# Side-chain replacements in a nanobody against a bacterial YjbQ family protein

The starting design was a nanobody modelled against a bacterial YjbQ family protein.

Target: MGELLHVRTTATKEVVDLTDRVQTIVRQAKMKEGLCCLFVSHTTAGLTTGEIGEGTEEDFLQIVEQIIPRIRFRHAHDPSHAWSHMAASLLGPSLAIPVSSGKLALGTWQSVMLVELDGPRERTIHCMLYPERQL

Starting nanobody: QVQLVESGGGLVQAGGSLRLSCAASGSISDNYLMGWYRQAPGKQRELVAAIFDGRMWIYADSVKGRFTISRDNAKNTVYLQMNSLKPGDTAVYYCNLDTTRRNGGTDYWGQGTQVTVSS

Backbone model:
Amino acid sequence: MGELLHVRTTATKEVVDLTDRVQTIVRQAKMKEGLCCLFVSHTTAGLTTGEIGEGTEEDFLQIVEQIIPRIRFRHAHDPSHAWSHMAASLLGPSLAIPVSSGKLALGTWQSVMLVELDGPRERTIHCMLYPERQL
Amino acid sequence: QVQLVESGGGLVQAGGSLRLSCAASGSISDNYLMGWYRQAPGKQRELVAAIFDGRMWIYADSVKGRFTISRDNAKNTVYLQMNSLKPGDTAVYYCNLDTTRRNGGTDYWGQGTQVTVSS
């Protein structure tokens, strides 16, 4: 069984740094070695890793806006939101992060990012921990 | 250096409600998680609910929809509203304050408060 991390986003588009919160979940589970899997169960938010700080996350959002074009969408129930569905699908809904010595095995500048594309909303992220089997 | 004072436990009939409080005092660093864990006899301590600030929180599946965690930052106090209590909720409930960051951190525990749900 996993944990459900709930996040209230506060802007239409936003990067939320999950790194310390996910690290807390790993620590409290006392997992030393294994895999941390994250899955956002929403069609208009994604998960990725990247640098956060000094406006880098705003630059990231601007790049996402620029490289995913506004086309003539056929989305029947709300065409105004079709872009955010497409962008979220391209970013992806999941991450798998190794855990070593009780820590997420992230690079120095690598943060775990929830990317909000149609906020503000309450978002739910499944955090599943899979310990390495000890032989 | 950090002290946690729990209150609000007790005996209650199934279907009833309790509200737990945990006040934190002492030398508290920025950006911390507060929450509740419980331990029933013969079982491991398990997460019940935790809140990082006003915008990120966690609930165990077994309490989702019945328990609500909230936080008063001015008082460094966390609350657990426990509704629709079941005999399976019987446990010692521990307050936890966790300062874990990617670079390290520690946690602090309260003394625990007994919650007993009779059928």

With each chain numbered sequentially, the binder's CDR2 lay along the target strand spanning E3 to R8, while CDR3 covered the helix bearing D20, R21, T24, R27 and Q28. All structures and binding effects came from a structure prediction model, not from experiment. Each step modified the working design, the best so far.

## Step 1: F52D + Y59K + R101S + R102G

Binder F52 rested on target R21 and T24, and binder R102 hydrogen-bonded to target D20, G107 and Q110. The other replaced residues made only glancing contact. For this combination, the model expected binding to fall sharply. It could not place the variant reliably, possibly because R102's side-chain bonds were gone.

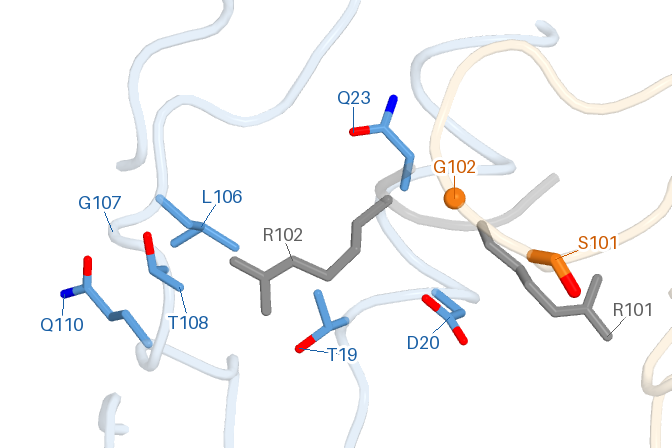
R102G and R101S on the earlier pose, with old side chains gray, new ones orange, and target residues including D20, G107 and Q110 blue. These views use one predicted model apiece and draw its polar contacts as dashes; the text counts only contacts that most of the models share.

## Step 2: M56Y

Binder M56 nestled among target V7, L18 and R21. The M56Y variant's predicted affinity decreased. Tyrosine reached target V16 instead of L18, suggesting that a rigid ring fitted between strand and helix less well than flexible methionine.

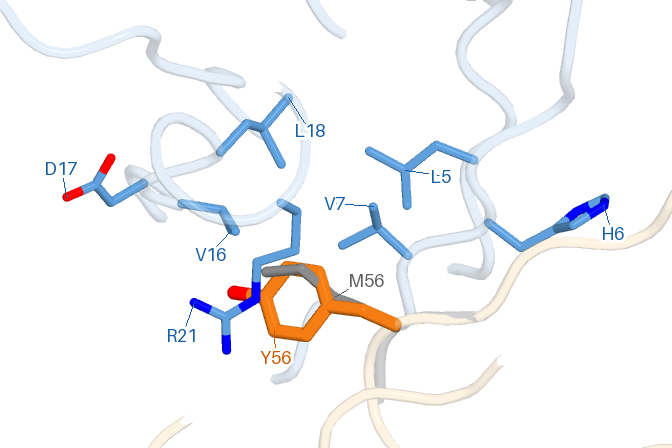
M56Y beside target V7, V16, L18 and R21.

## Step 3: R101T

Binder R101 only brushed target D20 and Q23. R101T seemed to help predicted binding and entered the working design. Threonine settled against target D20, although binder L33 loosened from target T24. A short, branched side chain may have steadied the loop.

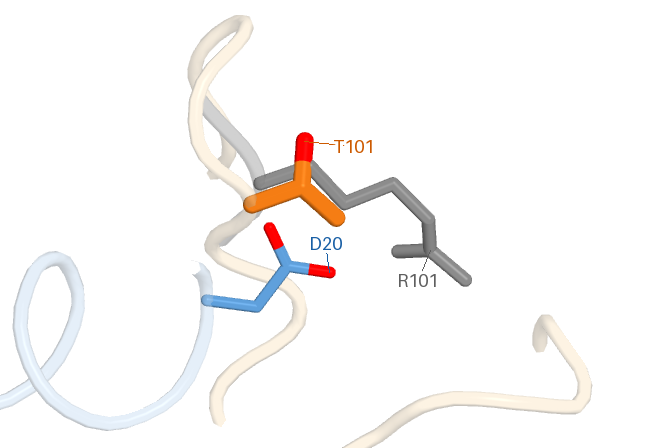
R101T beside target D20.

## Step 4: F52T + R55Y + M56I + D98E

Binder F52 and M56 both touched target R21, while binder R55 and D98 formed salt bridges with target E14 and R27, respectively. For these replacements, the model expected binding to drop steeply. No dependable pose emerged, leaving the cause unresolved.

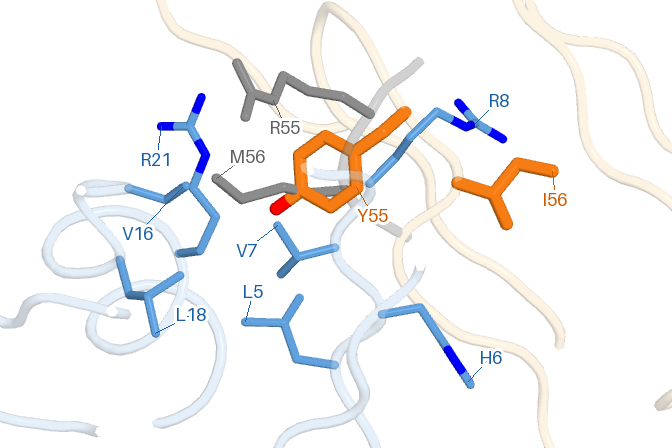
M56I and R55Y on the earlier pose, near target V7, R8 and R21.

## Step 5: Y59N

Binder Y59 had no consistent target contact. The Y59N variant's predicted affinity decreased greatly, and its placement became uncertain. The contacts did not explain this loss.

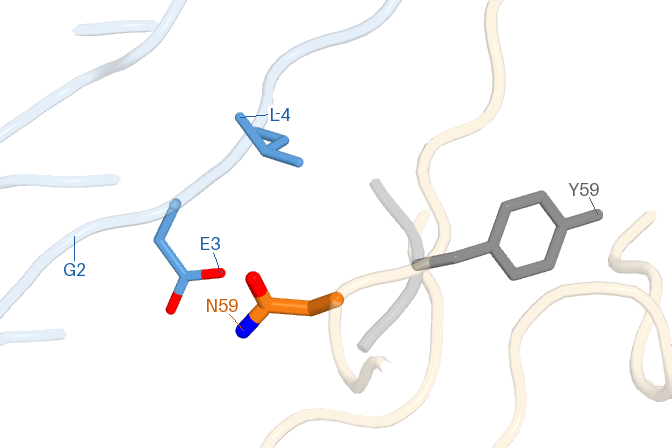
Y59N on the earlier pose, near target G2, E3 and L4.

## Step 6: L33N + R55K + T101S + D107Q

Binder L33 grazed target T24, and binder T101 touched target D20. Binder R55 and D107 paired with the opposite charges of target E14 and R27. Together, the replacements seemed to hurt predicted binding badly. With no reliable complex, the loss could not be assigned, though neutralizing D107 may have contributed.

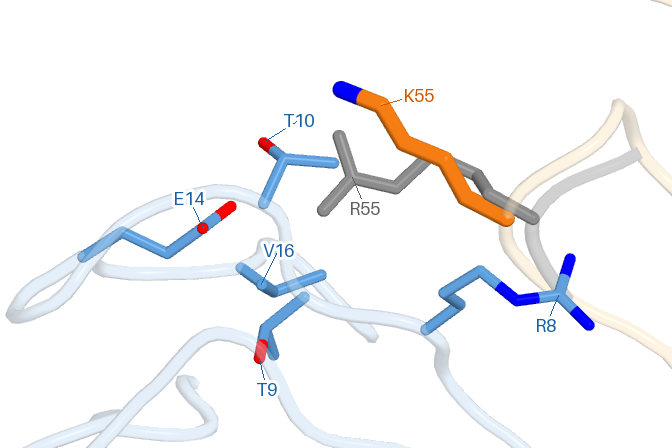
R55K near target R8 and E14.

## Step 7: L33M + D107T

Binder L33 lay at the edge of target T24, while binder D107 bonded to target R27 and Q28. For this pair, the model expected binding to rise, and both replacements were kept. Methionine reached target T24 and Q28, while threonine held only a hydrogen bond to R27. The added packing may have outweighed the lost salt bridge, but neither replacement was tested alone.

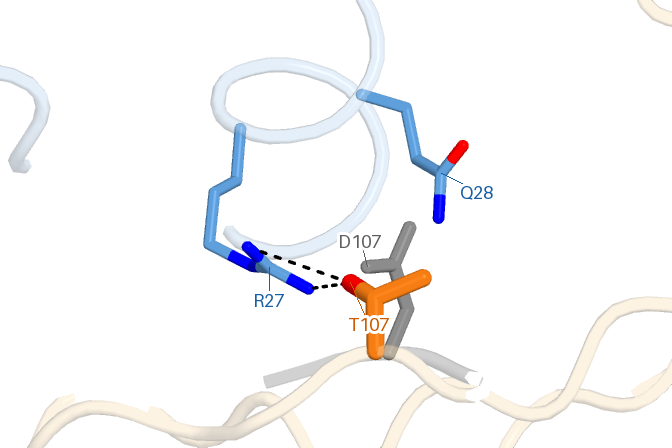
D107T beside target R27 and Q28.

## Step 8: G105A

Binder G105 skimmed target R27. The G105A variant's computed affinity decreased sharply. Alanine pressed against that arginine, but binder D98, T100 and R102 lost interactions with target T24, R27 and T19, respectively. The added methyl probably disturbed the seating of CDR3.

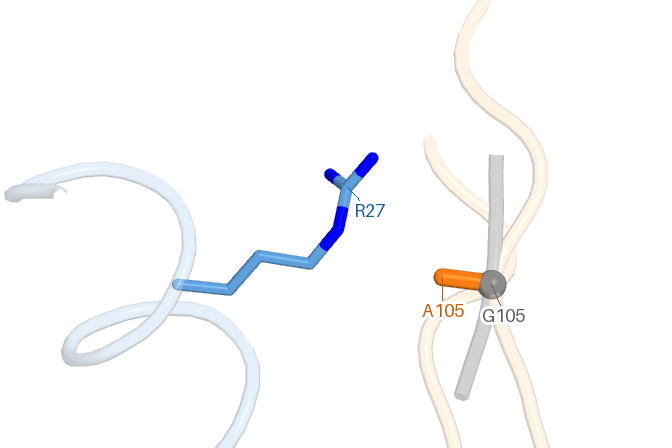
G105A beside target R27.

## Step 9: Y59N

Binder Y59 now lightly touched target L4. In this background, Y59N again seemed to hurt predicted binding severely. The model found no convincing pose, and so faint a contact offered little explanation.

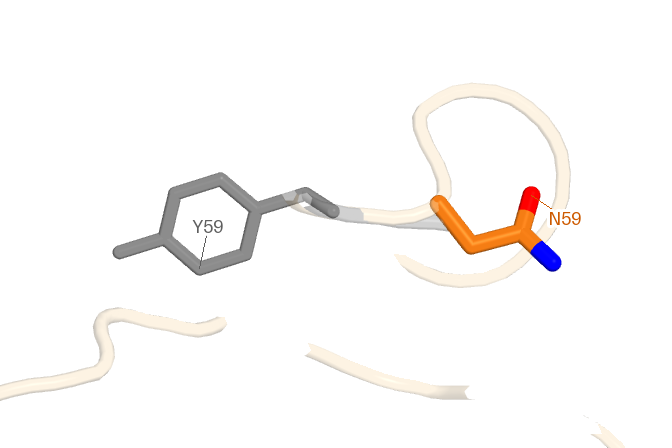
Y59N on the earlier pose, with no target residue close enough to draw.

## Step 10: F52L + N96Y + T100Q + T101L

All four original residues met the target helix: F52 at R21 and T24, N96 at Q28, T100 at Q23, T24 and R27, and T101 at D20. For this set, the model expected binding to fall greatly. Binder L101 still touched target D20, but binder L52 and Q100 had no lasting contacts and Y96 lacked its predecessor's hydrogen bond. The helix was probably held more loosely.

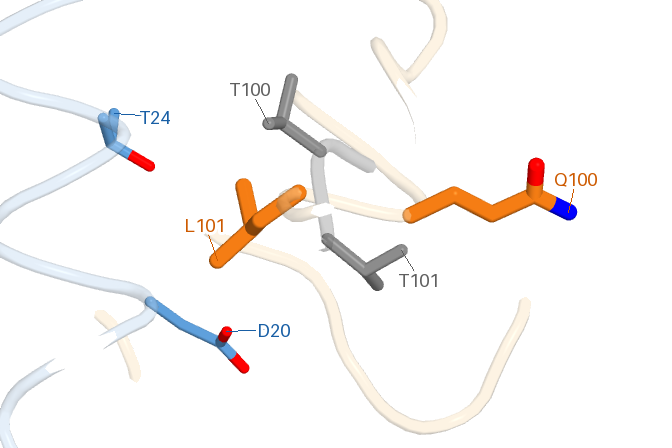
T100Q and T101L near target D20 and T24, with the old binder overlaid on the new pose.

## Step 11: F52Y + D53N + D98T + T100L

Binder D53 and D98 formed salt bridges with target R21 and R27, while binder F52 and T100 lay against the same helix. The variant's predicted affinity decreased steeply, and no trustworthy pose remained. Removing two acids facing arginines was a plausible cause.

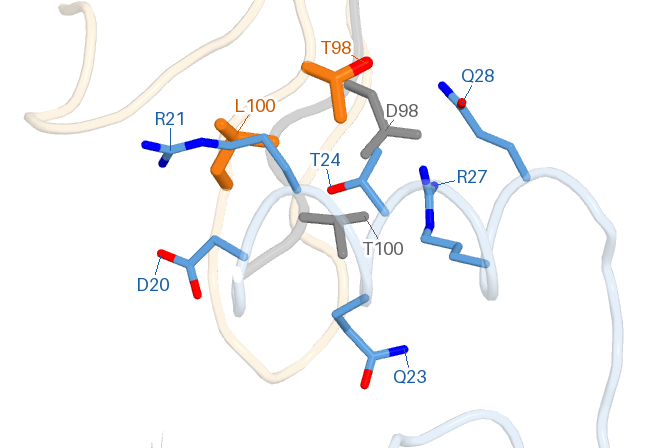
T100L and D98T near target Q23, T24, R27 and Q28.

## Step 12: D98E

Binder D98 engaged target T24, R27 and Q28. D98E seemed to hurt modelled binding greatly. Glutamate kept the salt bridge but lost the hydrogen bond to Q28, and binder T101 and R102 lost packing against the helix. Side-chain length apparently mattered even with the charge preserved.

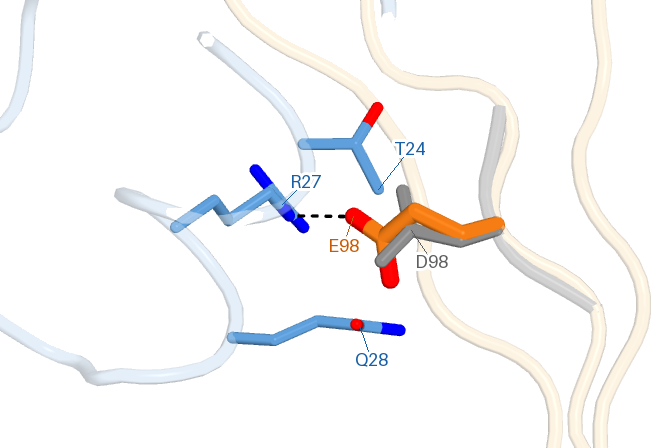
D98E beside target T24, R27 and Q28.

## Step 13: F52W + W57K + I58Y + T101P

Binder W57 covered target H6, R8 and E122, binder F52 and I58 shared target L5, and binder T101 touched target D20. For this combination, the model expected binding to fall sharply. It could not seat the variant with confidence. Disrupted strand packing or a proline-constrained CDR3 could have been responsible.

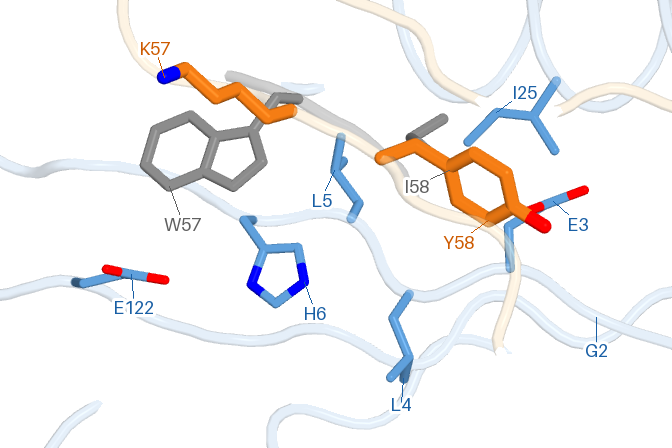
W57K and I58Y on the earlier pose, near target L5, H6, I25 and E122.

## Step 14: F52Y + W57M + T100Y + R102D

Binder W57 lay along the target strand, while binder F52, T100 and R102 contacted the helix. The variant's predicted affinity decreased greatly, leaving no dependable pose. An aspartate near target D20 may have been repelled, although its effect was not isolated.

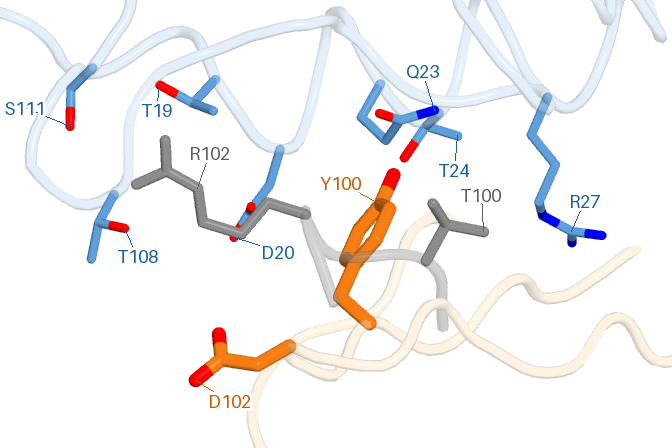
R102D and T100Y on the earlier pose, near target T19, D20, Q23 and R27.

## Step 15: F52G + R55G + Y59N + T107D

Binder F52 contacted target L5, R21 and T24, and binder R55 bonded to target R8 and E14. Binder Y59 grazed target L4, while binder T107 hydrogen-bonded to target R27. The combination seemed to help predicted binding and became the working design.

Binder N59 made a backbone hydrogen bond with target L4 and also bonded to H6. Binder G55 retained backbone pairing with target R8, and the restored D107 regained its salt bridge and hydrogen bond. Binder G52 had no stable contact, and the salt bridges to target E14 and R21 disappeared. Since Y59N alone had twice been strongly disfavored, removing bulk at positions 52 and 55 may have let CDR2 settle further along the strand.

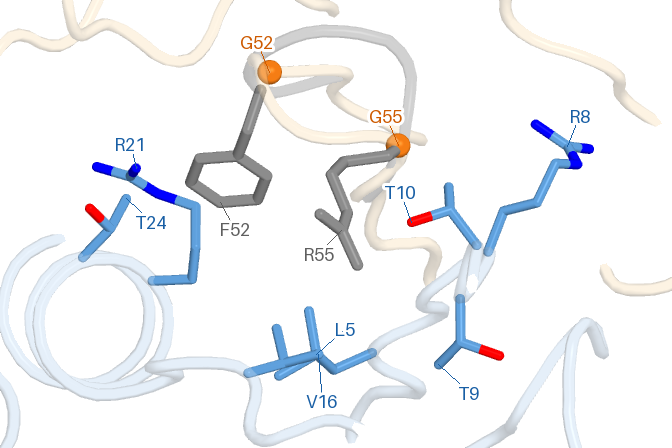
R55G and F52G near target L5, R8, R21 and T24.

## Step 16: G55V + T100V

Binder G55 paired with the backbone of target R8, and binder T100 hydrogen-bonded to target R21 and R27. For these replacements, the model expected binding to drop steeply. Binder V55 touched target L5, V7 and R21 but lost the pairing, while binder V100 retained only packing against target R27. Nonpolar contact apparently could not replace the hydrogen bonds, though the two effects were not separated.

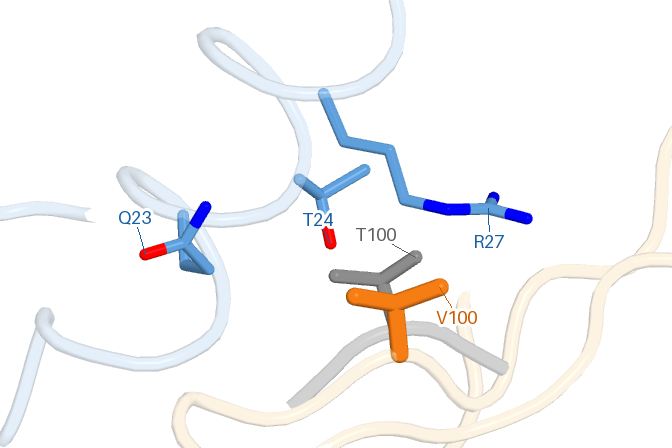
T100V beside target Q23, T24 and R27.

## Step 17: N31K + M56Y + N59R + T106D

Binder N31 bonded to target D20 and R21, and binder N59 to target L4 and H6. Binder M56 rested on target V7 and R21, while binder T106 brushed target R27. The variant's computed affinity decreased sharply, and its position was unresolved. M56Y, unfavorable alone earlier, may have contributed.

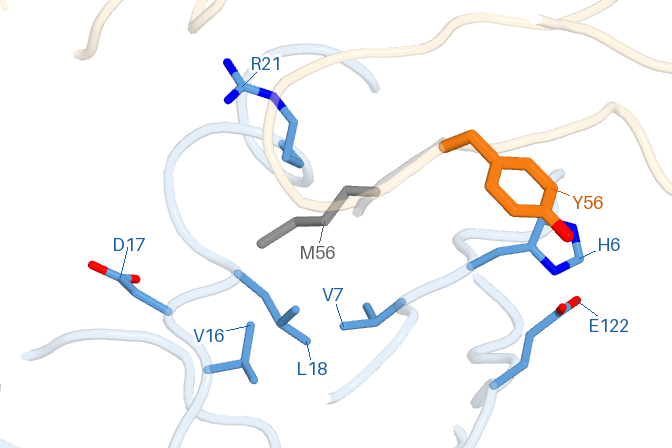
M56Y on the earlier pose, near target V7, V16 and R21.

## Step 18: N31R + M33I

Binder N31 bridged target D20 and R21, and binder M33 leaned on that same arginine. The pair of replacements seemed to hurt predicted binding badly. Binder R31 formed a salt bridge with target D20 but approached the positive R21, while binder I33 added contact with target T24. Charge repulsion may have outweighed the gains.

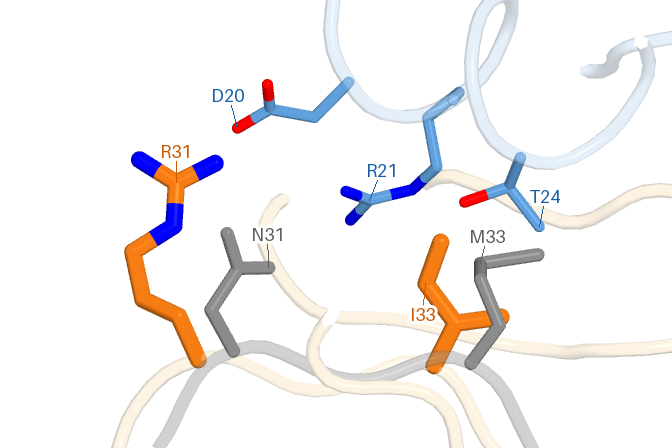
N31R and M33I beside target D20, R21 and T24.

## Final design: L33M + F52G + R55G + Y59N + R101T

The design from step 15 was the best overall, with a confidently modelled interface and far better predicted binding than the start.

Final nanobody: QVQLVESGGGLVQAGGSLRLSCAASGSISDNYMMGWYRQAPGKQRELVAAIGDGGMWINADSVKGRFTISRDNAKNTVYLQMNSLKPGDTAVYYCNLDTTTRNGGTDYWGQGTQVTVSS

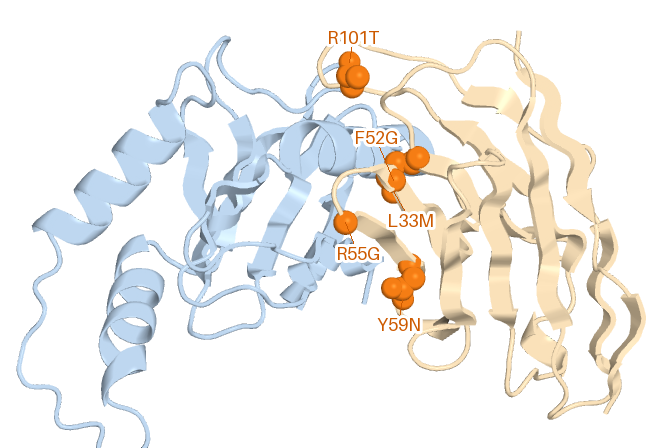
The final complex, with the target pale blue, the binder pale orange and side chains differing from the start as orange spheres.

Along the target strand, the predictions favored backbone pairing of binder positions 55, 57 and 59 with target R8, H6 and L4. Flexible M56, aromatic W57 and aliphatic I58 supplied the binder's packing. Asparagine at 59 was favored only in the combination that put glycines at 52 and 55.

At the target helix, the predictions favored mostly compact polar binder residues: neutral N31 beside the target's oppositely charged D20 and R21, threonines at 100 and 101, and aspartate at 98 facing target R27 and Q28. Binder position 107 accommodated aspartate or threonine, M33 added packing, and the long R102 reached the backbone of a neighboring target loop.

The predictions argued against enlarging binder G105, lengthening D98 or placing tyrosine at 56. Less certainly, because these changes came in combinations, they also disfavored a positive charge at 31, losing threonine at 100, and replacing W57 or R102.